# Reviewing mutations in a nanobody against a class I methyltransferase

An arginine on one of the target's strands stands out at this site, with acidic residues nearby and a loop bearing a proline and a phenylalanine to one side. The target is a class I SAM-dependent methyltransferase from Methanomicrobiaceae, possibly a single domain of it, and the binder is a nanobody. Nothing here rests on measurement: every structure and every effect is predicted.

Target sequence: MPVIPEDYDRKMKFYVMPFLYKTTSGIHRNEMKELLADFQDCRALDIACGNGLCETILGRTNECTGLDISPGMLAEAKRRLDSETIPFSPVRGDAMKLPFRDESFDLVTCSLGLHFVPCIGEAINEAGRVLKPGGVFVCCSPVMESGLFVDLY

Starting nanobody: EVQLQASGGGLVQAGGSLRLSCAASGSGLEVNVMAWYRQSPGKERELVAKSNGEVLRYADSVKGRFTISNDAAKNTVDLQMNSLKPEDTAVYYCNADGMVFEGDMIDMIDVWGQGTQVTVSS

This is the structural model for those sequences.
């Protein structure tokens, strides 16, 4: 049974795109594709980027930086994205203390990676900190106790 | 400090060619995207061509006539402009988007050159 941190639900209400629909990996990829399809020419940061799912959607039309604490995940993401000729700037870092100055990005994304961060509230605060005014945070995460996400799963 | 040095503008007859060049320099600089923009009097600055080394984008008005190319090792970008038209007359600006590494911190930067005049006579 997953544990949902208290700050997680509070932060999700202040940011874009709670899940409304199904939880399978195919449905998840389609939801992210629809959420991200209209962003172009953004300087984007993908937090806890894992193997680069968001970059496969964003990376040809946006400038993408992917951050993950795991160098193994960054290497896998780089290999995957290079094989598809998708540009990608890997940065090893901590989602709870991003190595970027305030107001650096137009778009911040996180696809399920926040679930593995020890303090999700700090990661969400850091995402907000590095966003430019008018910037958008798009997060897709399972929420077991949230009415929106729990009802869908 | 990040600086852009651009060259290659001038006066040319319609149908002629020009090559613009731009180099980015700075300590700790990693350039992600380089681009050429242009601005005619009374109009907004518009993208002409953009490259991150893998993906190239062109304004519709220049496709087939202009070619962007970059050398990541030198942080340079060139714009080859062929079949020039009077409508191509503008100030051309080089732009570099990237990262500056300062110890444990990363600055995201967006730097512009001074511009170079391109004039295409009838």
């Amino acid at each position: 049974m997953p544990v949902i941190p208290e700050d997680y639900d509070r932060k999700m209400k202040f940011y874009v795109m709670p899940f409304l629909y199904k939880t399978t990996s195919g449905i998840h990829r389609n939801e992210m594709k629809e959420l991200l399809a209209d962003f172009q020419d953004c300087r984007a940061l993908d937090i806890a980027c894992g193997n680069g799912l968001c970059e496969t959607i964003l990376g040809r039309t946006n400038e993408c930086t992917g951050l993950d604490i795991s160098p193994g995940m960054l290497a896998e993401a780089k290999r995957r994205l290079d094989s598809e000729t998708i540009p990608f700037s890997p940065v090893r870092g901590d989602a709870m203390k991003l190595p970027f100055r305030d107001e650096s990005f137009d778009l911040v994304t996180c696809s399920l990676g926040l679930h593995f961060v020890p303090c999700i509230g700090e990661a969400i605060n850091e995402a907000g900190r590095v966003l430019k005014p008018g910037g958008v945070f798009v997060c897709c995460s399972p929420v077991m106790e949230s009415g929106l996400f729990v009802d869908l799963y | 400090e990040v600086q852009l040095q651009a060259s290659g503008g001038g006066l040319v007859q319609a149908g002629g060619s020009l090559r613009l060049s731009c180099a980015a320099s700075g300590s700790g600089l990693e350039v992600n995207v380089m681009a050429w923009y242009r601005q005619s009097p009374g109009k907004e600055r518009e993208l002409v061509a953009k490259s991150n080394g893998e993906v190239l984008r062109y304004a519709d008005s220049v496709k087939g006539r202009f070619t962007i190319s970059n050398d990541a090792a030198k942080n340079t970008v060139d714009l080859q402009m062929n079949s020039l038209k009077p409508e191509d007359t503008a100030v051309y600006y080089c732009n570099a988007d990237g990262m500056v590494f300062e110890g444990d911190m990363i600055d995201m930067i967006d730097v512009w050159g001074q511009g170079t005049q391109v004039t295409v006579s009838s």

Residues are numbered sequentially along each chain, without an antibody numbering scheme. Each step mutates the template, meaning the best nanobody so far, and is judged against it.

## Step 1: Glu54 to Leu and Asp97 to Asn

In the binder, Glu54 of CDR2 rests against the target's Thr85, and Asp97 of CDR3 forms a salt bridge with the target's Arg43. Replacing them with Leu and Asn produces weaker predicted binding, so the template stays. The variant has no reliable placement on the target. Both mutations remove a negative charge, but the loss cannot be assigned to either one.

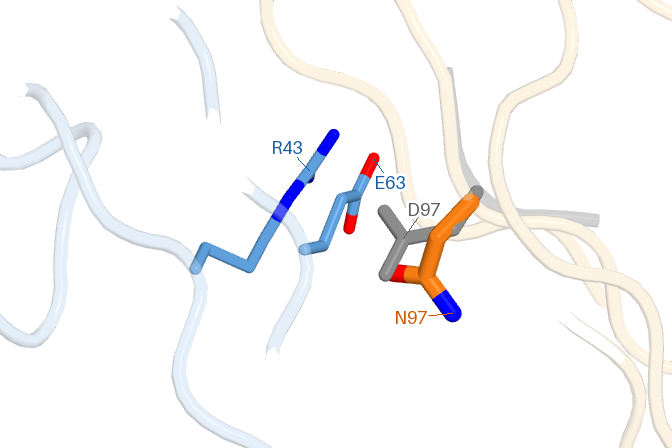
Asp97 to Asn near the target's Arg43 and Glu63, with the old side chain in gray, the new one in orange and target residues in blue. Dashes in these pictures mark polar contacts in a single prediction; a bond that most other predictions lack is treated as absent in the text.

## Step 2: Glu54 to Lys and Met108 to Gln

Binder Glu54, beside the target's Thr85, becomes Lys. Binder Met108, which lies in CDR3 against the target's Arg43, Phe100, Ser104 and Phe105, becomes Gln. Carrying both, the binder is expected to attach less firmly, and the pair is dropped. No convincing pose emerges. A polar amide may suit the aromatic patch poorly, though this step alone cannot separate the mutations.

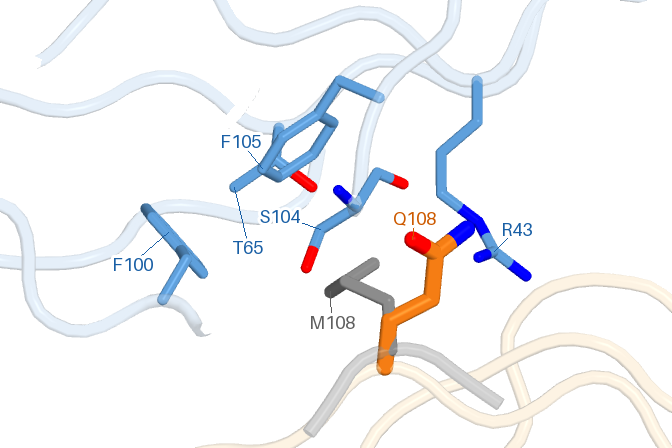
Met108 to Gln, laid onto the template's pose, among the target's Arg43, Phe100, Ser104 and Phe105.

## Step 3: Met108 to Glu

Binder Met108 now changes alone, from its place between the target's Arg43 and phenylalanines. Glu here likely disfavors complex formation, and Met is retained. The model cannot dock the variant with confidence. Although a carboxylate could in principle pair with Arg43, the patch probably needs a flexible, nonpolar side chain, and burying a charge against aromatic rings is costly.

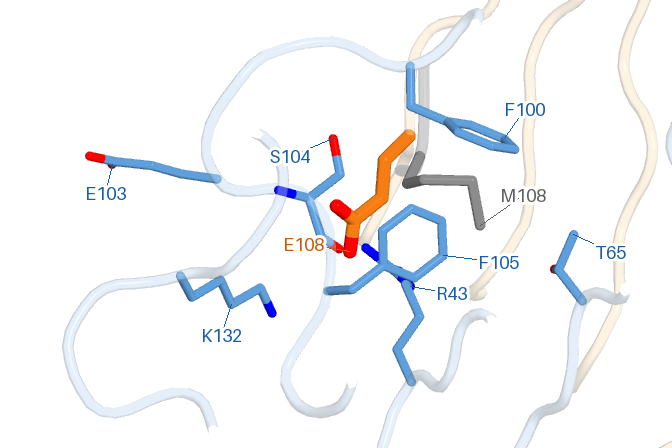
Met108 to Glu, laid onto the template's pose, with the target's Arg43, Phe100, Glu103, Ser104 and Phe105.

## Step 4: Val33 to Thr

Val33, in the binder's CDR1, leans on the target's Glu63. Assuming it becomes Thr, the modelled complex is about as stable as before, and the template keeps Val.

Thr33 hydrogen bonds to Glu63. Binder Lys50 switches its salt bridge from the target's Asp41 to Glu63, and binder Val55 reaches the target's Thr85. Meanwhile, binder Arg57 loses its bridge to Asp41, and Met108 loses touch with the target's Ser104. The gains and losses appear to cancel.

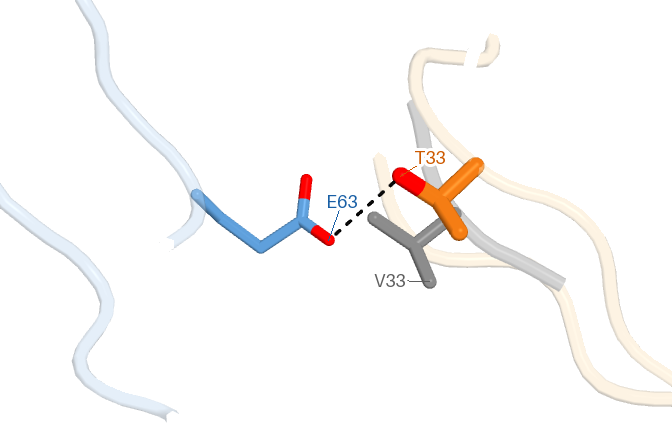
Val33 to Thr beside the target's Glu63.

## Step 5: Gly98 to Lys

Gly98, in the binder's CDR3, has no consistent contact with the target. Predicted affinity for the Lys variant goes down, and Gly stays. The variant finds no dependable pose. No lost contact explains this, but the loop may need the backbone freedom or small size of glycine.

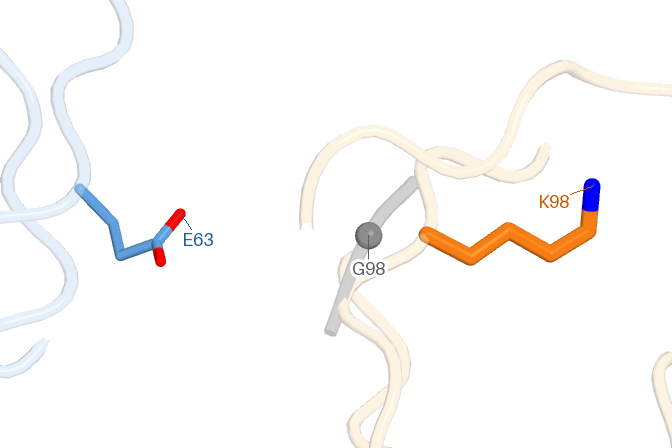
Gly98 to Lys near the target's Glu63.

## Step 6: Ile109 to Glu

Ile109, in the binder's CDR3, hydrogen bonds through its backbone to the target's Arg43. For Glu at this position, the predicted verdict is unfavorable, and the template is unchanged. Its placement on the target is uncertain. Glu has the same backbone groups, so the contact does not explain the loss; the Ile side chain may help hold the loop in shape.

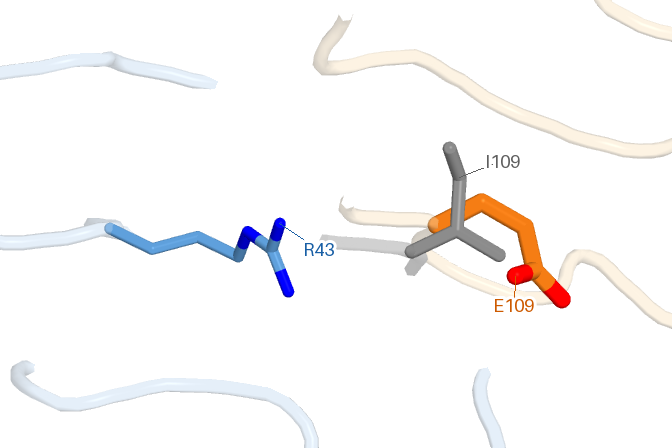
Ile109 to Glu near the target's Arg43.

## Step 7: Glu54 to Lys

Binder Glu54, which rests on the target's Thr85, changes to Lys on its own. What this produces is tighter predicted binding, and the variant becomes the template.

Lys54 still lies against Thr85 and adds a salt bridge to the target's Asp82, despite coming close to the like charge of the target's Lys78. A positive side chain seems to suit this edge better than a negative one. The result also points to Gln108 as the likely source of the loss in step 2.

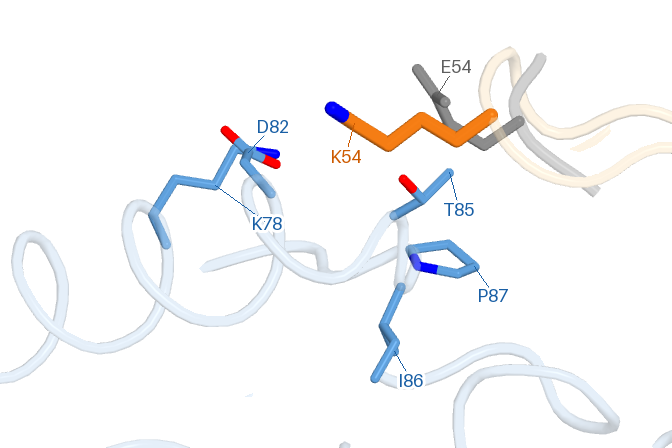
Glu54 to Lys with the target's Lys78, Asp82, Thr85 and Pro87.

## Step 8: Asn32 to Gln and Met105 to Gly

Binder Asn32, in CDR1, hydrogen bonds to the target's Ser89, while binder Met105, in CDR3, covers the target's Pro99, Phe100 and Arg101. Carrying Gln and Gly in their places, the binder is predicted to attach much less firmly, and neither is kept. No trustworthy pose remains. Gly removes a whole packing side chain and loosens the backbone, a plausible cause, but the longer Gln may also contribute.

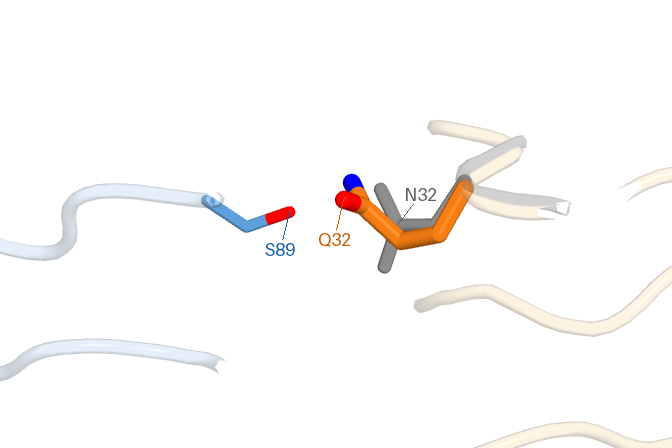
Asn32 to Gln, laid onto the template's pose, beside the target's Ser89.

## Step 9: Met105 to Phe and Met108 to Ile

Binder Met105 sits on the target's loop from Pro99 to Arg101, and binder Met108 on its Arg43, Phe100, Ser104 and Phe105. Changing them to Phe and Ile likely disfavors complex formation strongly, so both methionines stay. The variant cannot be placed reliably. Both replacements are hydrophobic, which suggests that shape matters too: a rigid ring or a branched chain may not follow the surface as Met does. Either or both could be responsible.

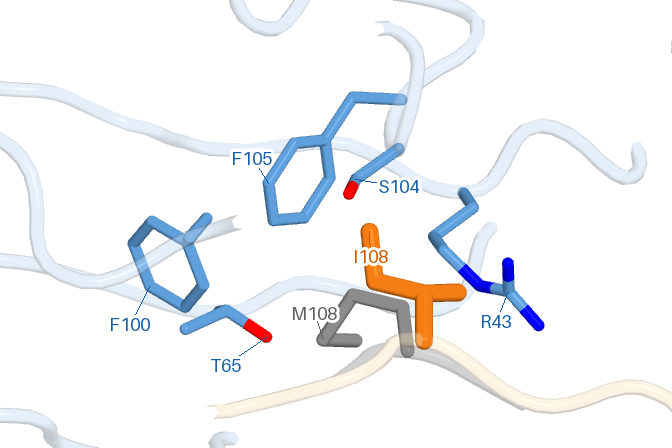
Met108 to Ile, laid onto the template's pose, among the target's Arg43, Phe100, Ser104 and Phe105.

## Step 10: Ile109 to Tyr

Binder Ile109 meets the target's Arg43 through its backbone. Assuming the binder acquires Tyr here, the computed complex is far less stable, and Ile remains. The model settles on no clear pose. As with Glu, the effect may be indirect, with the large ring disturbing the loop that presents the backbone to Arg43.

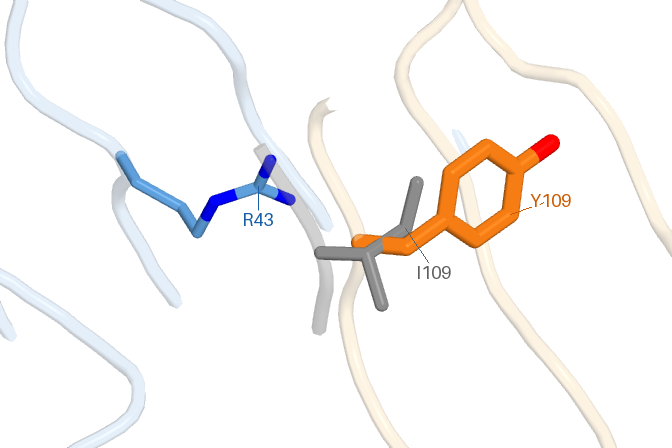
Ile109 to Tyr near the target's Arg43.

## Step 11: Glu102 to Gln and Met105 to Arg

In the binder's CDR3, Glu102 forms a salt bridge with the target's Arg101, and Met105 lies against that arginine, Pro99 and Phe100. Predicted affinity for the variant with Gln102 and Arg105 goes down sharply, and it is set aside. Its binding geometry is unresolved. Together the mutations remove an acid and add a base beside Arg101, so repulsion is plausible, though their shares are unknown.

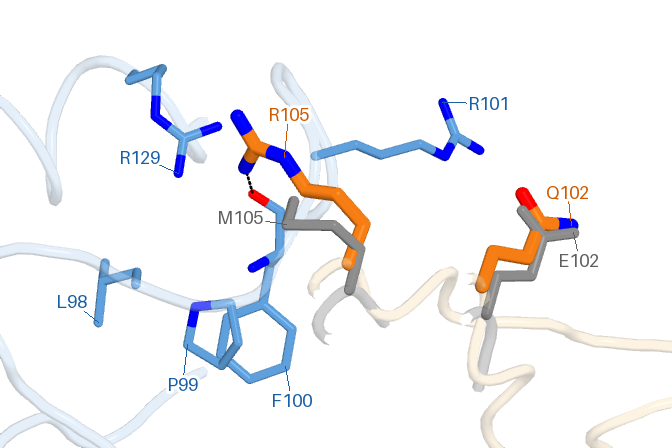
Met105 to Arg and Glu102 to Gln near the target's Pro99, Phe100, Arg101 and Arg129.

## Step 12: Ile109 to Ala

Binder Ile109, with its backbone bond to the target's Arg43, is shortened to Ala. The predicted effect is strongly unfavorable, and the template stands. Again there is no credible pose. Charged, aromatic and small replacements all fare worse, suggesting that Ile's branched, nonpolar bulk supports CDR3 in a way the target contacts do not reveal.

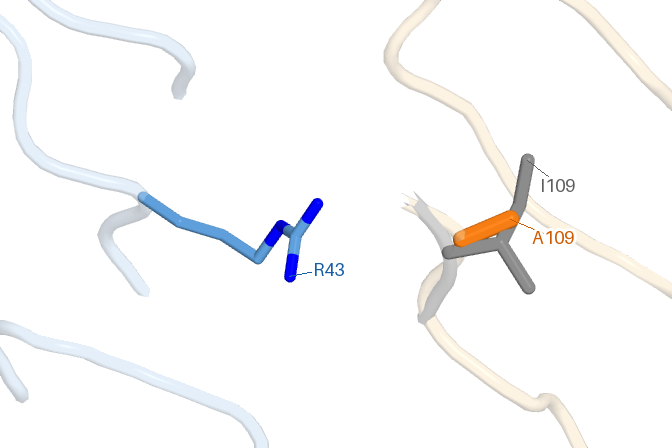
Ile109 to Ala near the target's Arg43.

## Step 13: Asn52 to His

Asn52, in the binder's CDR2, rests on the target's Pro87. What His produces here is much tighter predicted binding, and it joins Lys54 in the template.

His52 also lies on Pro87. Elsewhere, binder Asn32 gains a hydrogen bond to the target's Glu63, while Lys54 loses its salt bridge to the target's Asp82. The flat imidazole may fit the proline ring better than an amide does, although the contacts alone hardly account for so large a gain.

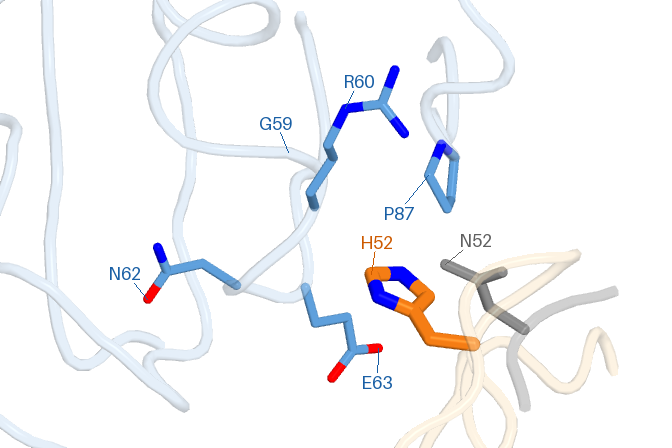
Asn52 to His with the target's Arg60, Asn62, Glu63 and Pro87.

## Step 14: Asp97 to Gln

Binder Asp97 forms a salt bridge with the target's Arg43 but also sits close to the like charge of the target's Glu63. Carrying Gln instead, the binder is expected to attach more firmly, and the template takes the mutation.

Gln97 lies against Arg43, and the backbone of binder Gly98 now hydrogen bonds to that arginine. Relief from repulsion and the new bond probably outweigh the lost bridge. Asn also removes the charge, so the loss in step 1 may reflect its shorter reach or the accompanying Leu54.

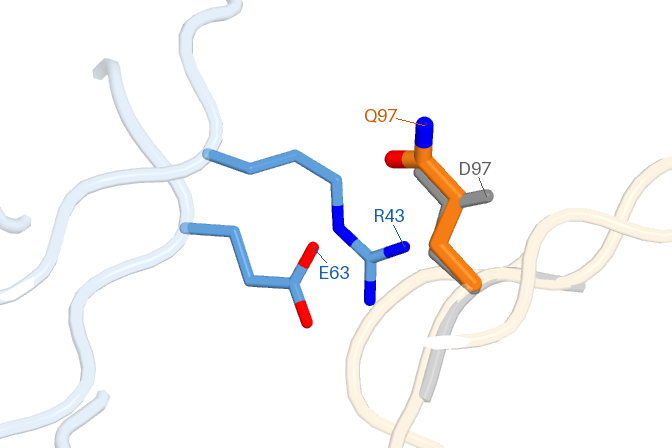
Asp97 to Gln with the target's Arg43 and Glu63.

## Step 15: Gly98 to Arg

Binder Gly98 now makes a backbone hydrogen bond to the target's Arg43. Arg in its place likely disfavors complex formation by a wide margin, and Gly is kept. The variant lacks a well-defined pose. As with Lys, a long, positive side chain may crowd the loop, restrict its backbone or repel Arg43.

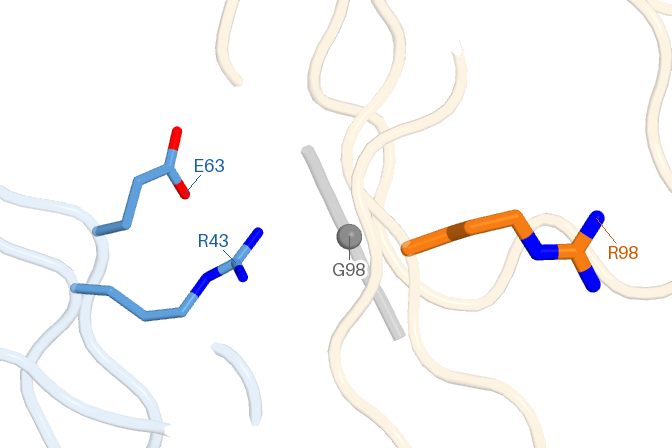
Gly98 to Arg near the target's Arg43 and Glu63.

## Step 16: Asn32 to His and Gln97 to Arg

Binder Asn32 hydrogen bonds to the target's Glu63 and Ser89 and rests on Glu63, while binder Gln97 lies against the target's Arg43. Assuming the binder acquires His32 and Arg97, the modelled complex is more stable, and both enter the template.

His32 preserves the contacts of Asn and also presses against Ser89, which gains a hydrogen bond from binder Glu30. Arg97 only grazes the target's Asp41, Arg43 and Glu63. Closer packing in CDR1 may help, as may positive charge near the acids, but neither mutation is tested alone.

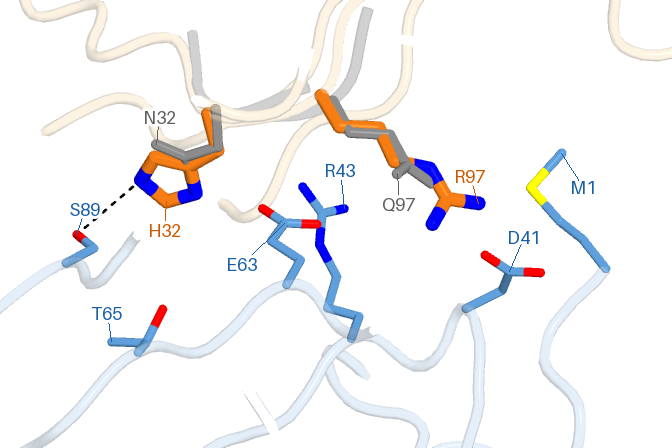
Asn32 to His and Gln97 to Arg with the target's Asp41, Arg43, Glu63 and Ser89.

## The resulting design

The best design overall comes from step 16 and differs from the start at His32, His52, Lys54 and Arg97. Its predicted binding is far better than the starting nanobody's, and its interface is modelled with confidence.

Final nanobody: EVQLQASGGGLVQAGGSLRLSCAASGSGLEVHVMAWYRQSPGKERELVAKSHGKVLRYADSVKGRFTISNDAAKNTVDLQMNSLKPEDTAVYYCNARGMVFEGDMIDMIDVWGQGTQVTVSS

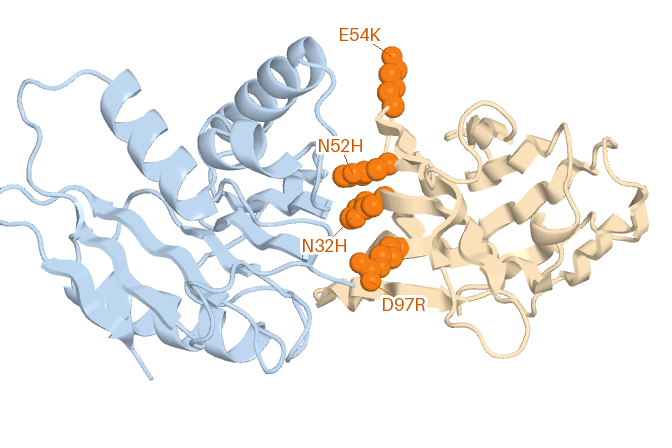
The whole final complex, with the target in pale blue, the binder in pale orange and the side chains that differ from the start as orange spheres.

## What this target wants from a binder

The predictions favor flexible, nonpolar side chains in CDR3 around the target's Phe100. Binder Met105 and Met108 fill this role, while Ile106 lies on the target's Val91, Pro99 and Phe100 and pairs its backbone with Pro99. Binder Asp107 supplies an acid for the target's Arg101. Every variant that replaces Met105 or Met108 fares worse, though only Glu108 is tested alone.

At the target's Arg43, the models favor backbone hydrogen bonds from binder Gly98 and Ile109, with both residues left as they are. Binder position 97 does better without the acid, probably because the target's Glu63 is so close.

In CDR2, the predictions favor His52 on the target's Pro87 and Lys54 by its Thr85, with Lys50 and Arg57 still paired to its Asp41. In CDR1, His32 bonds to the target's Glu63 and Ser89, though its benefit is seen only alongside Arg97, and position 33 accepts Val or Thr. The changes the predictions advise against are an acid on the aromatic patch, long basic side chains at binder position 98, and replacing Ile109 on the assumption that only its backbone matters.